# Reading a minibinder interface on rubrerythrin

The target is rubrerythrin from Bacillota, or possibly one domain of it.

Target sequence: MFPYHYPTDHRSLFDNFGKFLRDVEKAANDEAQAALFYTQLMDMAEKEFDKEQIKHARDDERKHLCQLRRLYYSLTGRYPAVEEPVPTETTYKAGLRKAFQDELEAAEFYRAMLLATRDMHIRDLLFEIMIDEMEHADRFSFIYPK

Its binding site is a largely helical surface of hydrophobic side chains bordered by charged ones. The binder, 67 residues long, lays two helices against it.

Starting binder: DDDDEEALEKLRAKIKELKQPAKELRKRRRQGGDDDDVDRKFEIAFEKAQDALDFLMKIAAKFLDND

Computed backbone of the complex, before any changes:
């Protein structure tokens, strides 16, 4: 018996358990892809301040990936399928714009996941991640070239 | 445009005000804190976060259109 794992009969705490699992898996893949994308943006950034803002977001995405893998494992007894991230072709300015848009979409995605469950431990995790994504959007908007 | 930057600064402050409480509420629940109190504070913080996200999405649409 592993800690933090939920018995199968707790599936009633989800509006749709199958969809929730698919959403966790999608979120894990998005986090892995974002971590690579932000590494690319860090390599493009000329200002040290901008690199630090992007690095903070990248490090958080790596943390979120680990958290989502643990969540998935606690719900299923197995890890989600996470595909190898692929590089994104972009310029720096266009990449920052995309990062900003992606973080807002991620915040909305985590909000929707949160509302689809009554498990308060899962809600706490998703809320913290949702706030992180909003904060990342703010960082990207702050460093975006005008 | 000056109004947009002022609004973004207020949003920034609201986001900062939400991060530490979110972390603390999760920590309290994991440590077996009072579930009713934690749940009540969670709902308050989550409502504020949803308002902040709605506002951020509104500013984002304007911000991206002007670029």

Every structure here, and every verdict on whether a change helps, harms or preserves binding, comes from computation rather than measurement. Each mutant is made from the best design so far, called the parent. Residues are numbered up to 67 for the binder, while all target residues discussed are numbered 93 or higher.

## The F127 patch and the ends of the site

The first mutant carries F46→L and Q50→E. In helix 2, F46 rests against the target's L114, L115, F127 and M130, and Q50 hydrogen-bonds to R111. Set against the parent, this mutant is a weaker predicted binder. E50 forms a salt bridge with R111, but L46 loses L115 and M130, so the new charge pair probably cannot make up for a less well filled patch.

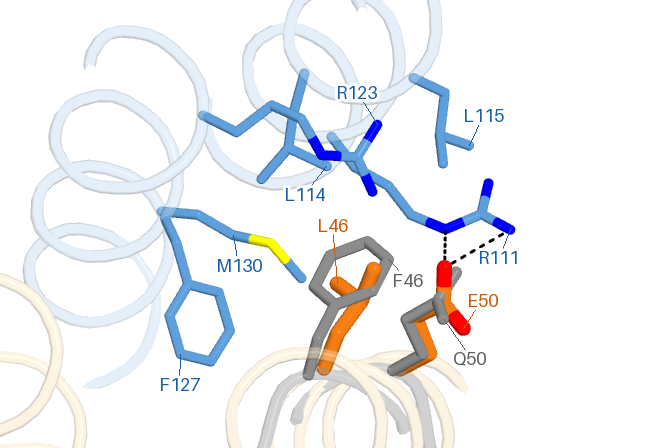
F46→L and Q50→E near the target's R111, L114, L115, F127 and M130, with old side chains gray, new ones orange and target residues blue. Throughout, dashed lines are the polar contacts of just the one model drawn; some don't hold up in repeat predictions, and the text doesn't count them.

Next, F46→V alters the same position, while M57→F replaces a methionine lying on L104 and E108. With these changes, the modelled interaction is severely undermined. F57 keeps the methionine's partners, but V46 reaches only F127, and the binder's F42 slips off L114. Valine is likely too short to span this patch.

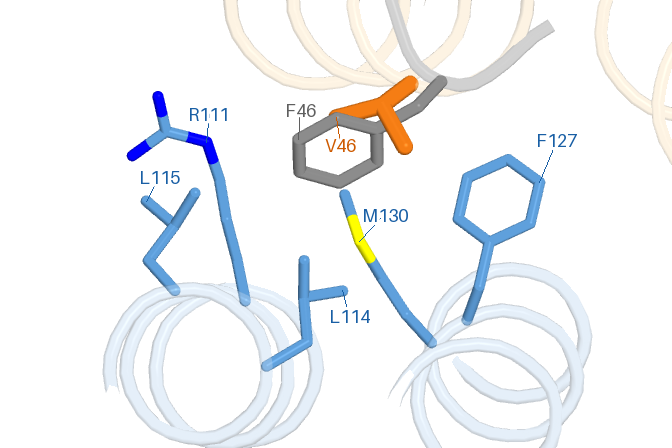
F46→V beside the target's L114, L115, F127 and M130.

I15→D changes a helix 1 residue touching M134 and E135, and F63→K removes a ring that meets F100 and Y144. The predicted strength of binding persists, so the parent stays. D15 sits near the like charges of E135 and D138, K63 only grazes S141, and the binder's R12 loses its salt bridge to D138. The contacts do not explain why this costs so little.

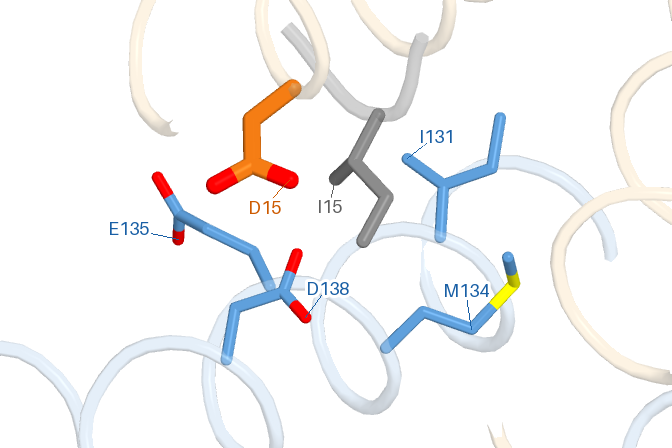
I15→D among the target's I131, M134, E135 and D138.

L18→P replaces a helix 1 leucine resting on I131, and F46→N again removes the phenylalanine from its patch. Predicted binding is badly impaired. The mutant cannot be placed reliably on the target, so there are no new contacts to read. Proline lacks the backbone NH a helix needs, and asparagine is a poor match for a hydrophobic surface; either could be responsible.

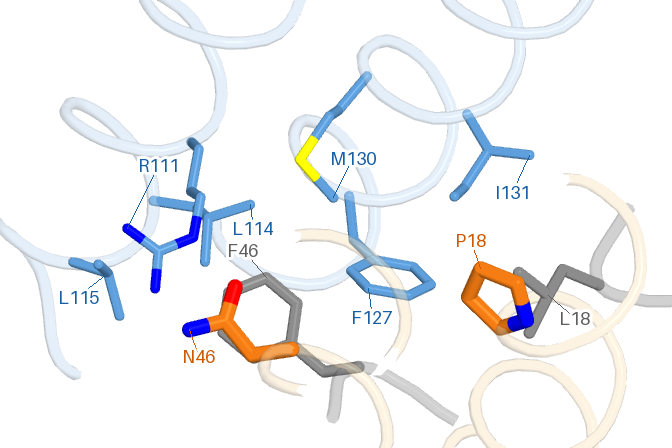
F46→N and L18→P with the target's L114, L115, F127, M130 and I131.

A49→Y and A52→L enlarge two helix 2 alanines, the first touching F127 and the second just brushing M134. The mutant is expected to be a much weaker binder than its parent. Y49 reaches F127, I131 and M134, L52 still makes little contact, and Q50 loses its hydrogen bond to R111. The extra bulk may prevent the helix from seating closely.

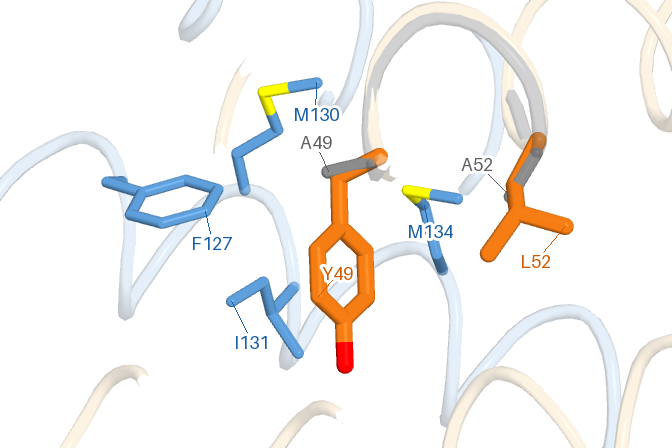
A49→Y and A52→L facing the target's F127, M130, I131 and M134.

## The charged rim and the central seam

R26→Q changes an arginine that lies along D124 and L125 and pairs with E128. It comes with L64→N, where leucine contacts R97, F100 and Q101. Together they greatly undermine the predicted interaction. Q26 hydrogen-bonds to E128 but gives up the salt bridge and L125, while N64 keeps only a hydrogen bond to Q101. These polar contacts seem poor substitutes for charge pairing and hydrophobic burial.

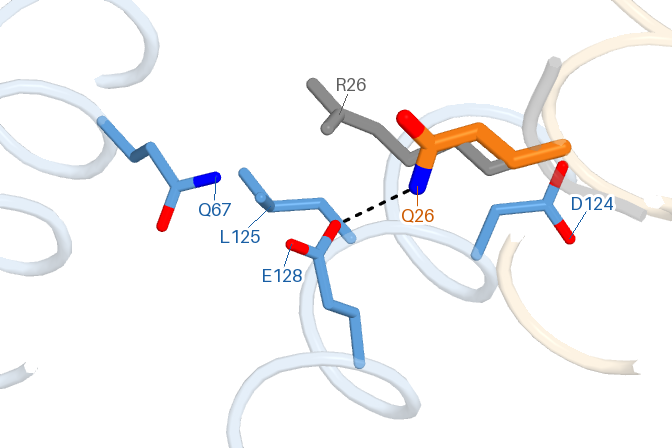
R26→Q near the target's D124, L125 and E128.

P21→A replaces a helix 1 proline with no steady target contact, and A49→G strips the methyl group that touches F127. The computed strength of binding grows, and this mutant becomes the parent. A21 makes no steady contact either, G49 skims F127, M130, I131 and M134, and the binder's A22 and F42 gain contact with E128 and D124 respectively. Alanine may regularize helix 1, and glycine may allow a closer approach, but their contributions cannot be separated.

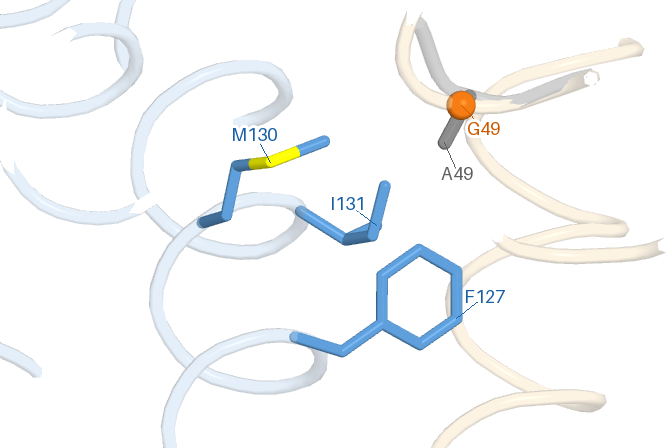
A49→G opposite the target's F127, M130 and I131.

R29→L removes an arginine that lies against M120 and H121 and forms a salt bridge with D124. Its companion, L53→Y, replaces a leucine nestled among A107, E108 and M134. Binding-wise, the mutant is predicted to be heavily impaired. No dependable bound arrangement emerges, so the lost charge and crowding by tyrosine both remain possible causes.

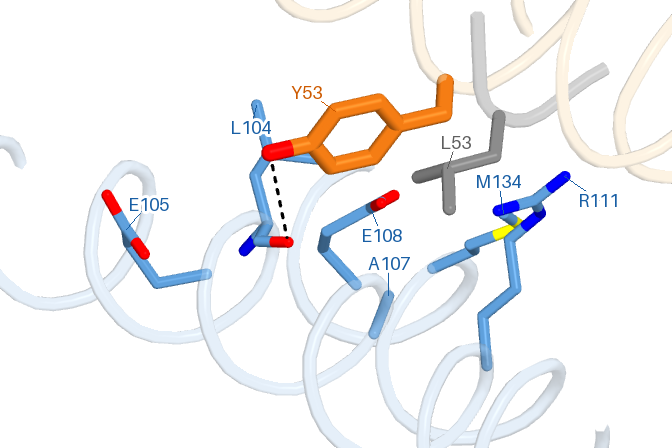
L53→Y among the target's L104, A107, E108, R111 and M134.

K19→E reverses a charge that touches I131 and pairs with D132, while K23→R changes a lysine at the fringe of E128. The mutant is modelled as about equivalent to the parent, which is kept. E19 retains I131 but faces the like charges of D132 and E135, and R23 only brushes E128 and D132. A new salt bridge from the binder's D54 to R111 may offset the repulsion.

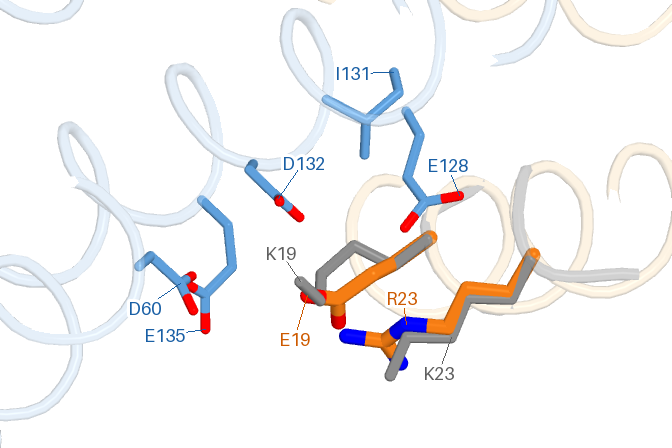
K19→E and K23→R near the target's E128, I131, D132 and E135.

## The two ends of helix 1

R12→F replaces an arginine that contacts F142 and pairs with D138, and R29→L again removes the charge beside M120, H121 and D124. The computed interaction is sharply undermined. F12 touches only D138, and L29 keeps M120 and D124 but loses H121. Giving up a salt bridge at each end of the helix is a plausible cause.

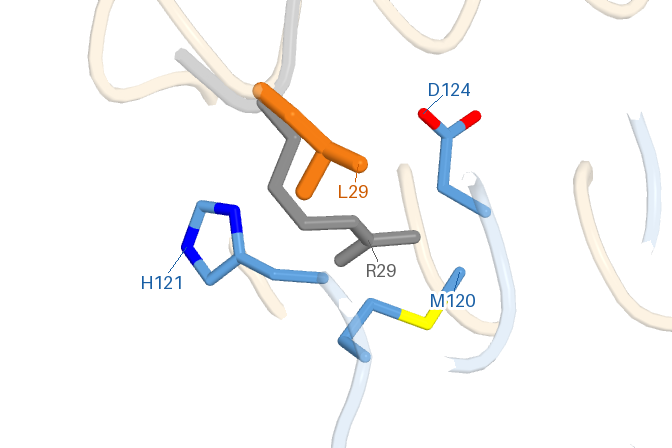
R29→L beside the target's M120, H121 and D124.

R12→F, at the arginine meeting D138 and F142, is now combined with F63→I, whose ring merely grazes S141 in this parent. The predicted strength of binding grows, making this the new parent. F12 spreads across E135, D138, R139 and F142, with a backbone hydrogen bond to D138. I63 meets F100, Y144 and K146, and the binder's K16 gains a salt bridge to E135. Better packing at both positions may outweigh the lost arginine, though neither change is tested alone.

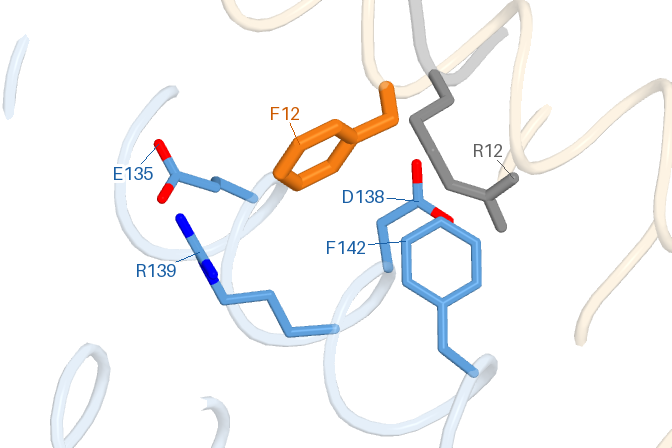
R12→F against the target's E135, D138, R139 and F142.

R29→L, at the arginine paired with D124, is joined by Q50→E, at the glutamine bonded to R111. Predicted binding is strongly impaired. L29 still touches M120, H121 and D124 but cannot form a salt bridge, whereas E50 makes one with R111. Every mutant carrying L29 so far fares much worse, whatever its companion change, which suggests that the positive charge here matters.

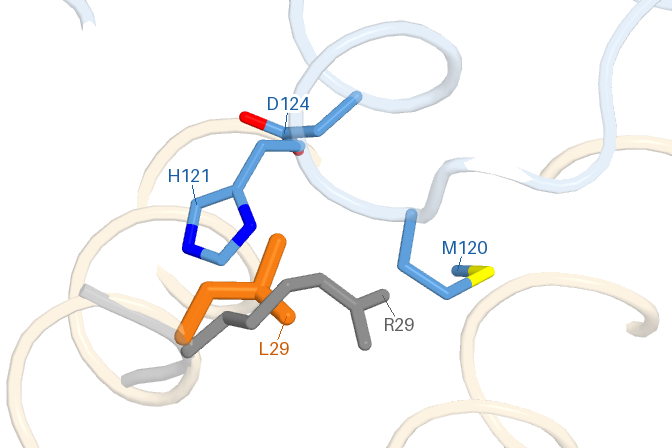
R29→L with the target's M120, H121 and D124.

## Along helix 2 and the acidic flank

Q50→F removes the hydrogen bond to R111, and A60→L enlarges an alanine touching F100. Compared with the parent, this is a weaker binder in the model. F50 contacts R111, L115 and M130, and L60 reaches F100, L104 and A137, but the binder's F42 loses L114 and M120. Added bulk may shift helix 2, trading established contacts for new ones.

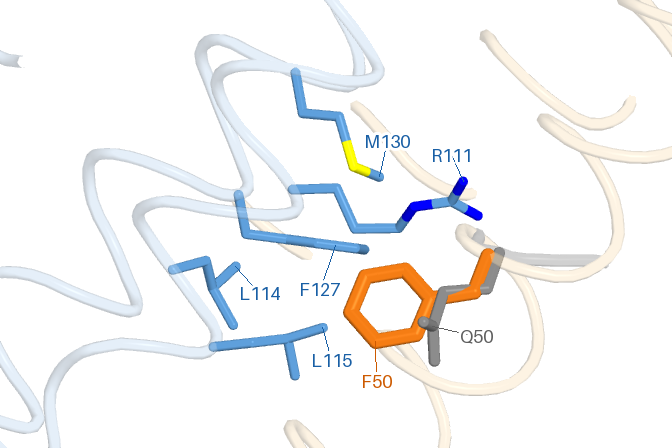
Q50→F near the target's R111, L114, L115, F127 and M130.

K16→Q neutralizes a lysine that pairs with E135 but also sits near the positive R139. D37→E lengthens a helix 2 residue with no steady target contact. The predicted interaction is essentially undisturbed, and the parent is retained. Q16 only skims E135, and E37 stays out of the interface. Losing an attraction and a repulsion together may roughly cancel.

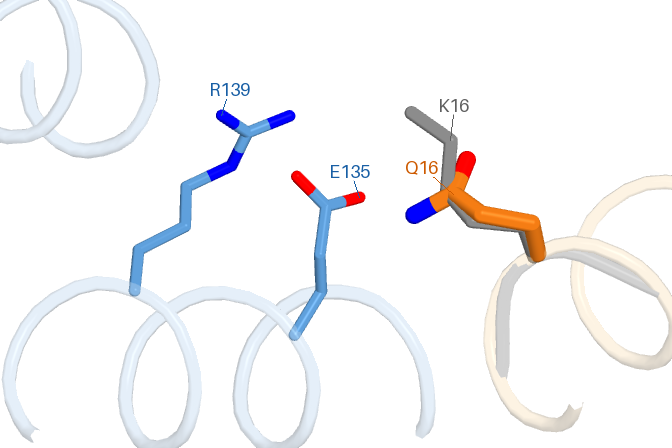
K16→Q beside the target's E135 and R139.

L8→H changes a leucine resting on S141, and K23→N shortens the lysine that brushes E128. The expected strength of binding shrinks. N23 has no steady partner, and H8 hydrogen-bonds to D138 while the binder's F12 loses its hold on both D138 and E135. Histidine may be competing with the neighboring ring for the same surface.

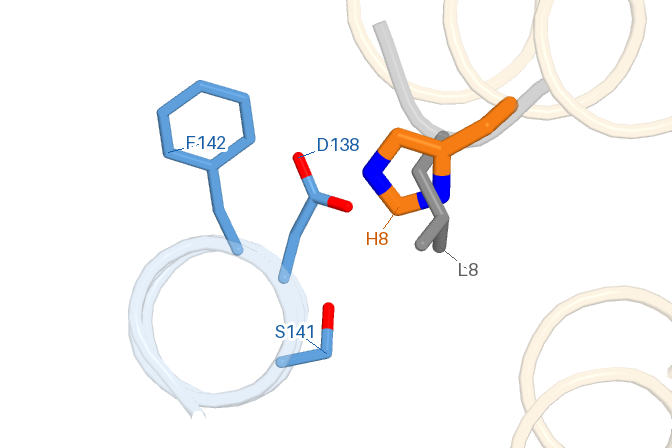
L8→H near the target's D138, S141 and F142.

A22→Y and G49→M enlarge two small residues: the alanine touches F127, and the glycine skims F127, M130, I131 and M134. Binding-wise, the mutant is predicted to be greatly impaired. Y22 hydrogen-bonds to D124 and contacts F127, E128 and I131, while M49 meets F127, I131 and M134. The added contacts do not explain the drop, but as with Y49, large side chains here may hold the helices away from the target.

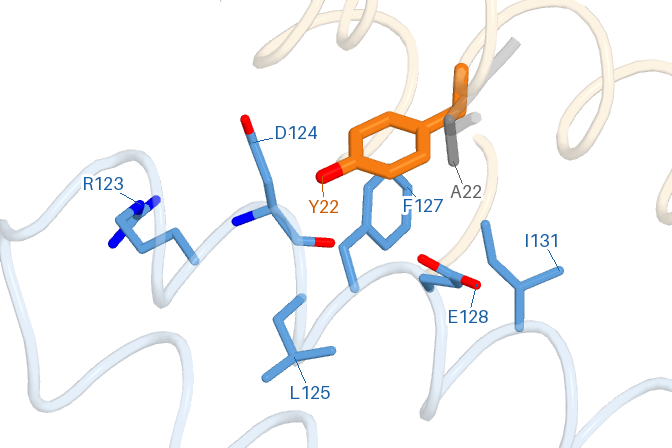
A22→Y among the target's D124, F127, E128 and I131.

L8→Y replaces the leucine on S141, and I15→R the isoleucine on M134 and E135. Against the parent, the mutant is a weaker predicted binder. Y8 lies on D138, R139 and F142, and R15 adds a salt bridge to D138. However, F12 loses E135, R139 and its backbone hydrogen bond, so the newcomers probably displace it.

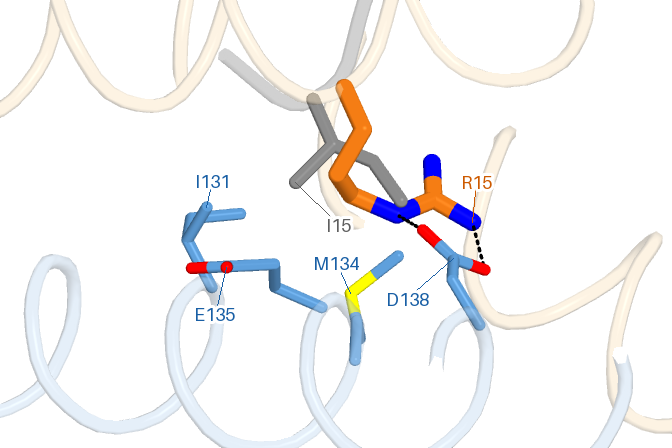
I15→R near the target's I131, M134, E135 and D138.

F12→M removes the ring spanning E135, D138, R139 and F142, while L53→F enlarges the leucine among A107, E108 and M134. These changes undermine the modelled interaction. M12 touches only D138, and K16 loses its salt bridge. F53 adds L104, but the neighboring M57 loses E108. Thinner coverage at 12 and crowding at 53 could both contribute.

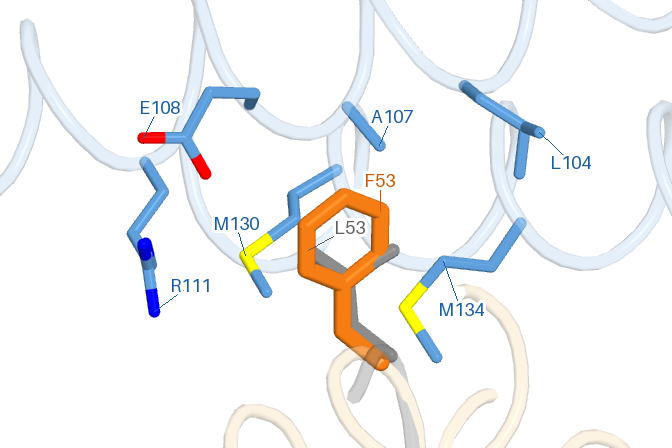
L53→F among the target's L104, A107, E108, R111 and M134.

## What this target wants

The best design carries R12→F, P21→A, A49→G and F63→I. It is predicted to bind better than the starting design, with a confidently modelled interface.

Final binder: DDDDEEALEKLFAKIKELKQAAKELRKRRRQGGDDDDVDRKFEIAFEKGQDALDFLMKIAAKILDND

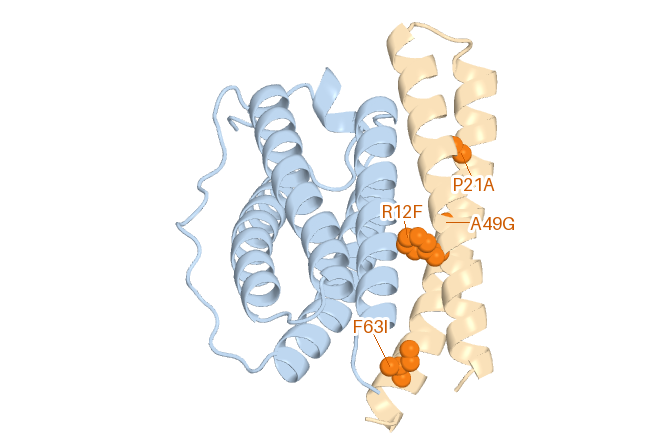
The final complex, with the target pale blue, the binder pale orange and side chains that differ from the start as orange spheres.

Because changes come in pairs, preferences at single positions are inferences. The predictions favor a hydrophobic core, with the binder's F42 and F46 covering the target's L114 and F127, and L53, M57, I63 and L64 following the surface from M134 and L104 to F100. They favor small residues at 22 and 49, opposite F127, and alanine at 60.

At the rim, they favor arginines at 29 and 26, paired with D124 and E128, and glutamine at 50 beside R111. Phenylalanine at 12 suits the surface around D138 and F142, at least alongside I63 and R29, with leucine at 8 leaving it room. The charges at 16 and 19 appear more negotiable.

The predictions argue against proline within helix 1, smaller or polar residues at 46, a polar residue at 64, aromatic rings at 53 and loss of the charge at 29. Extra bulk in the central seam also fares poorly, even when it adds contacts.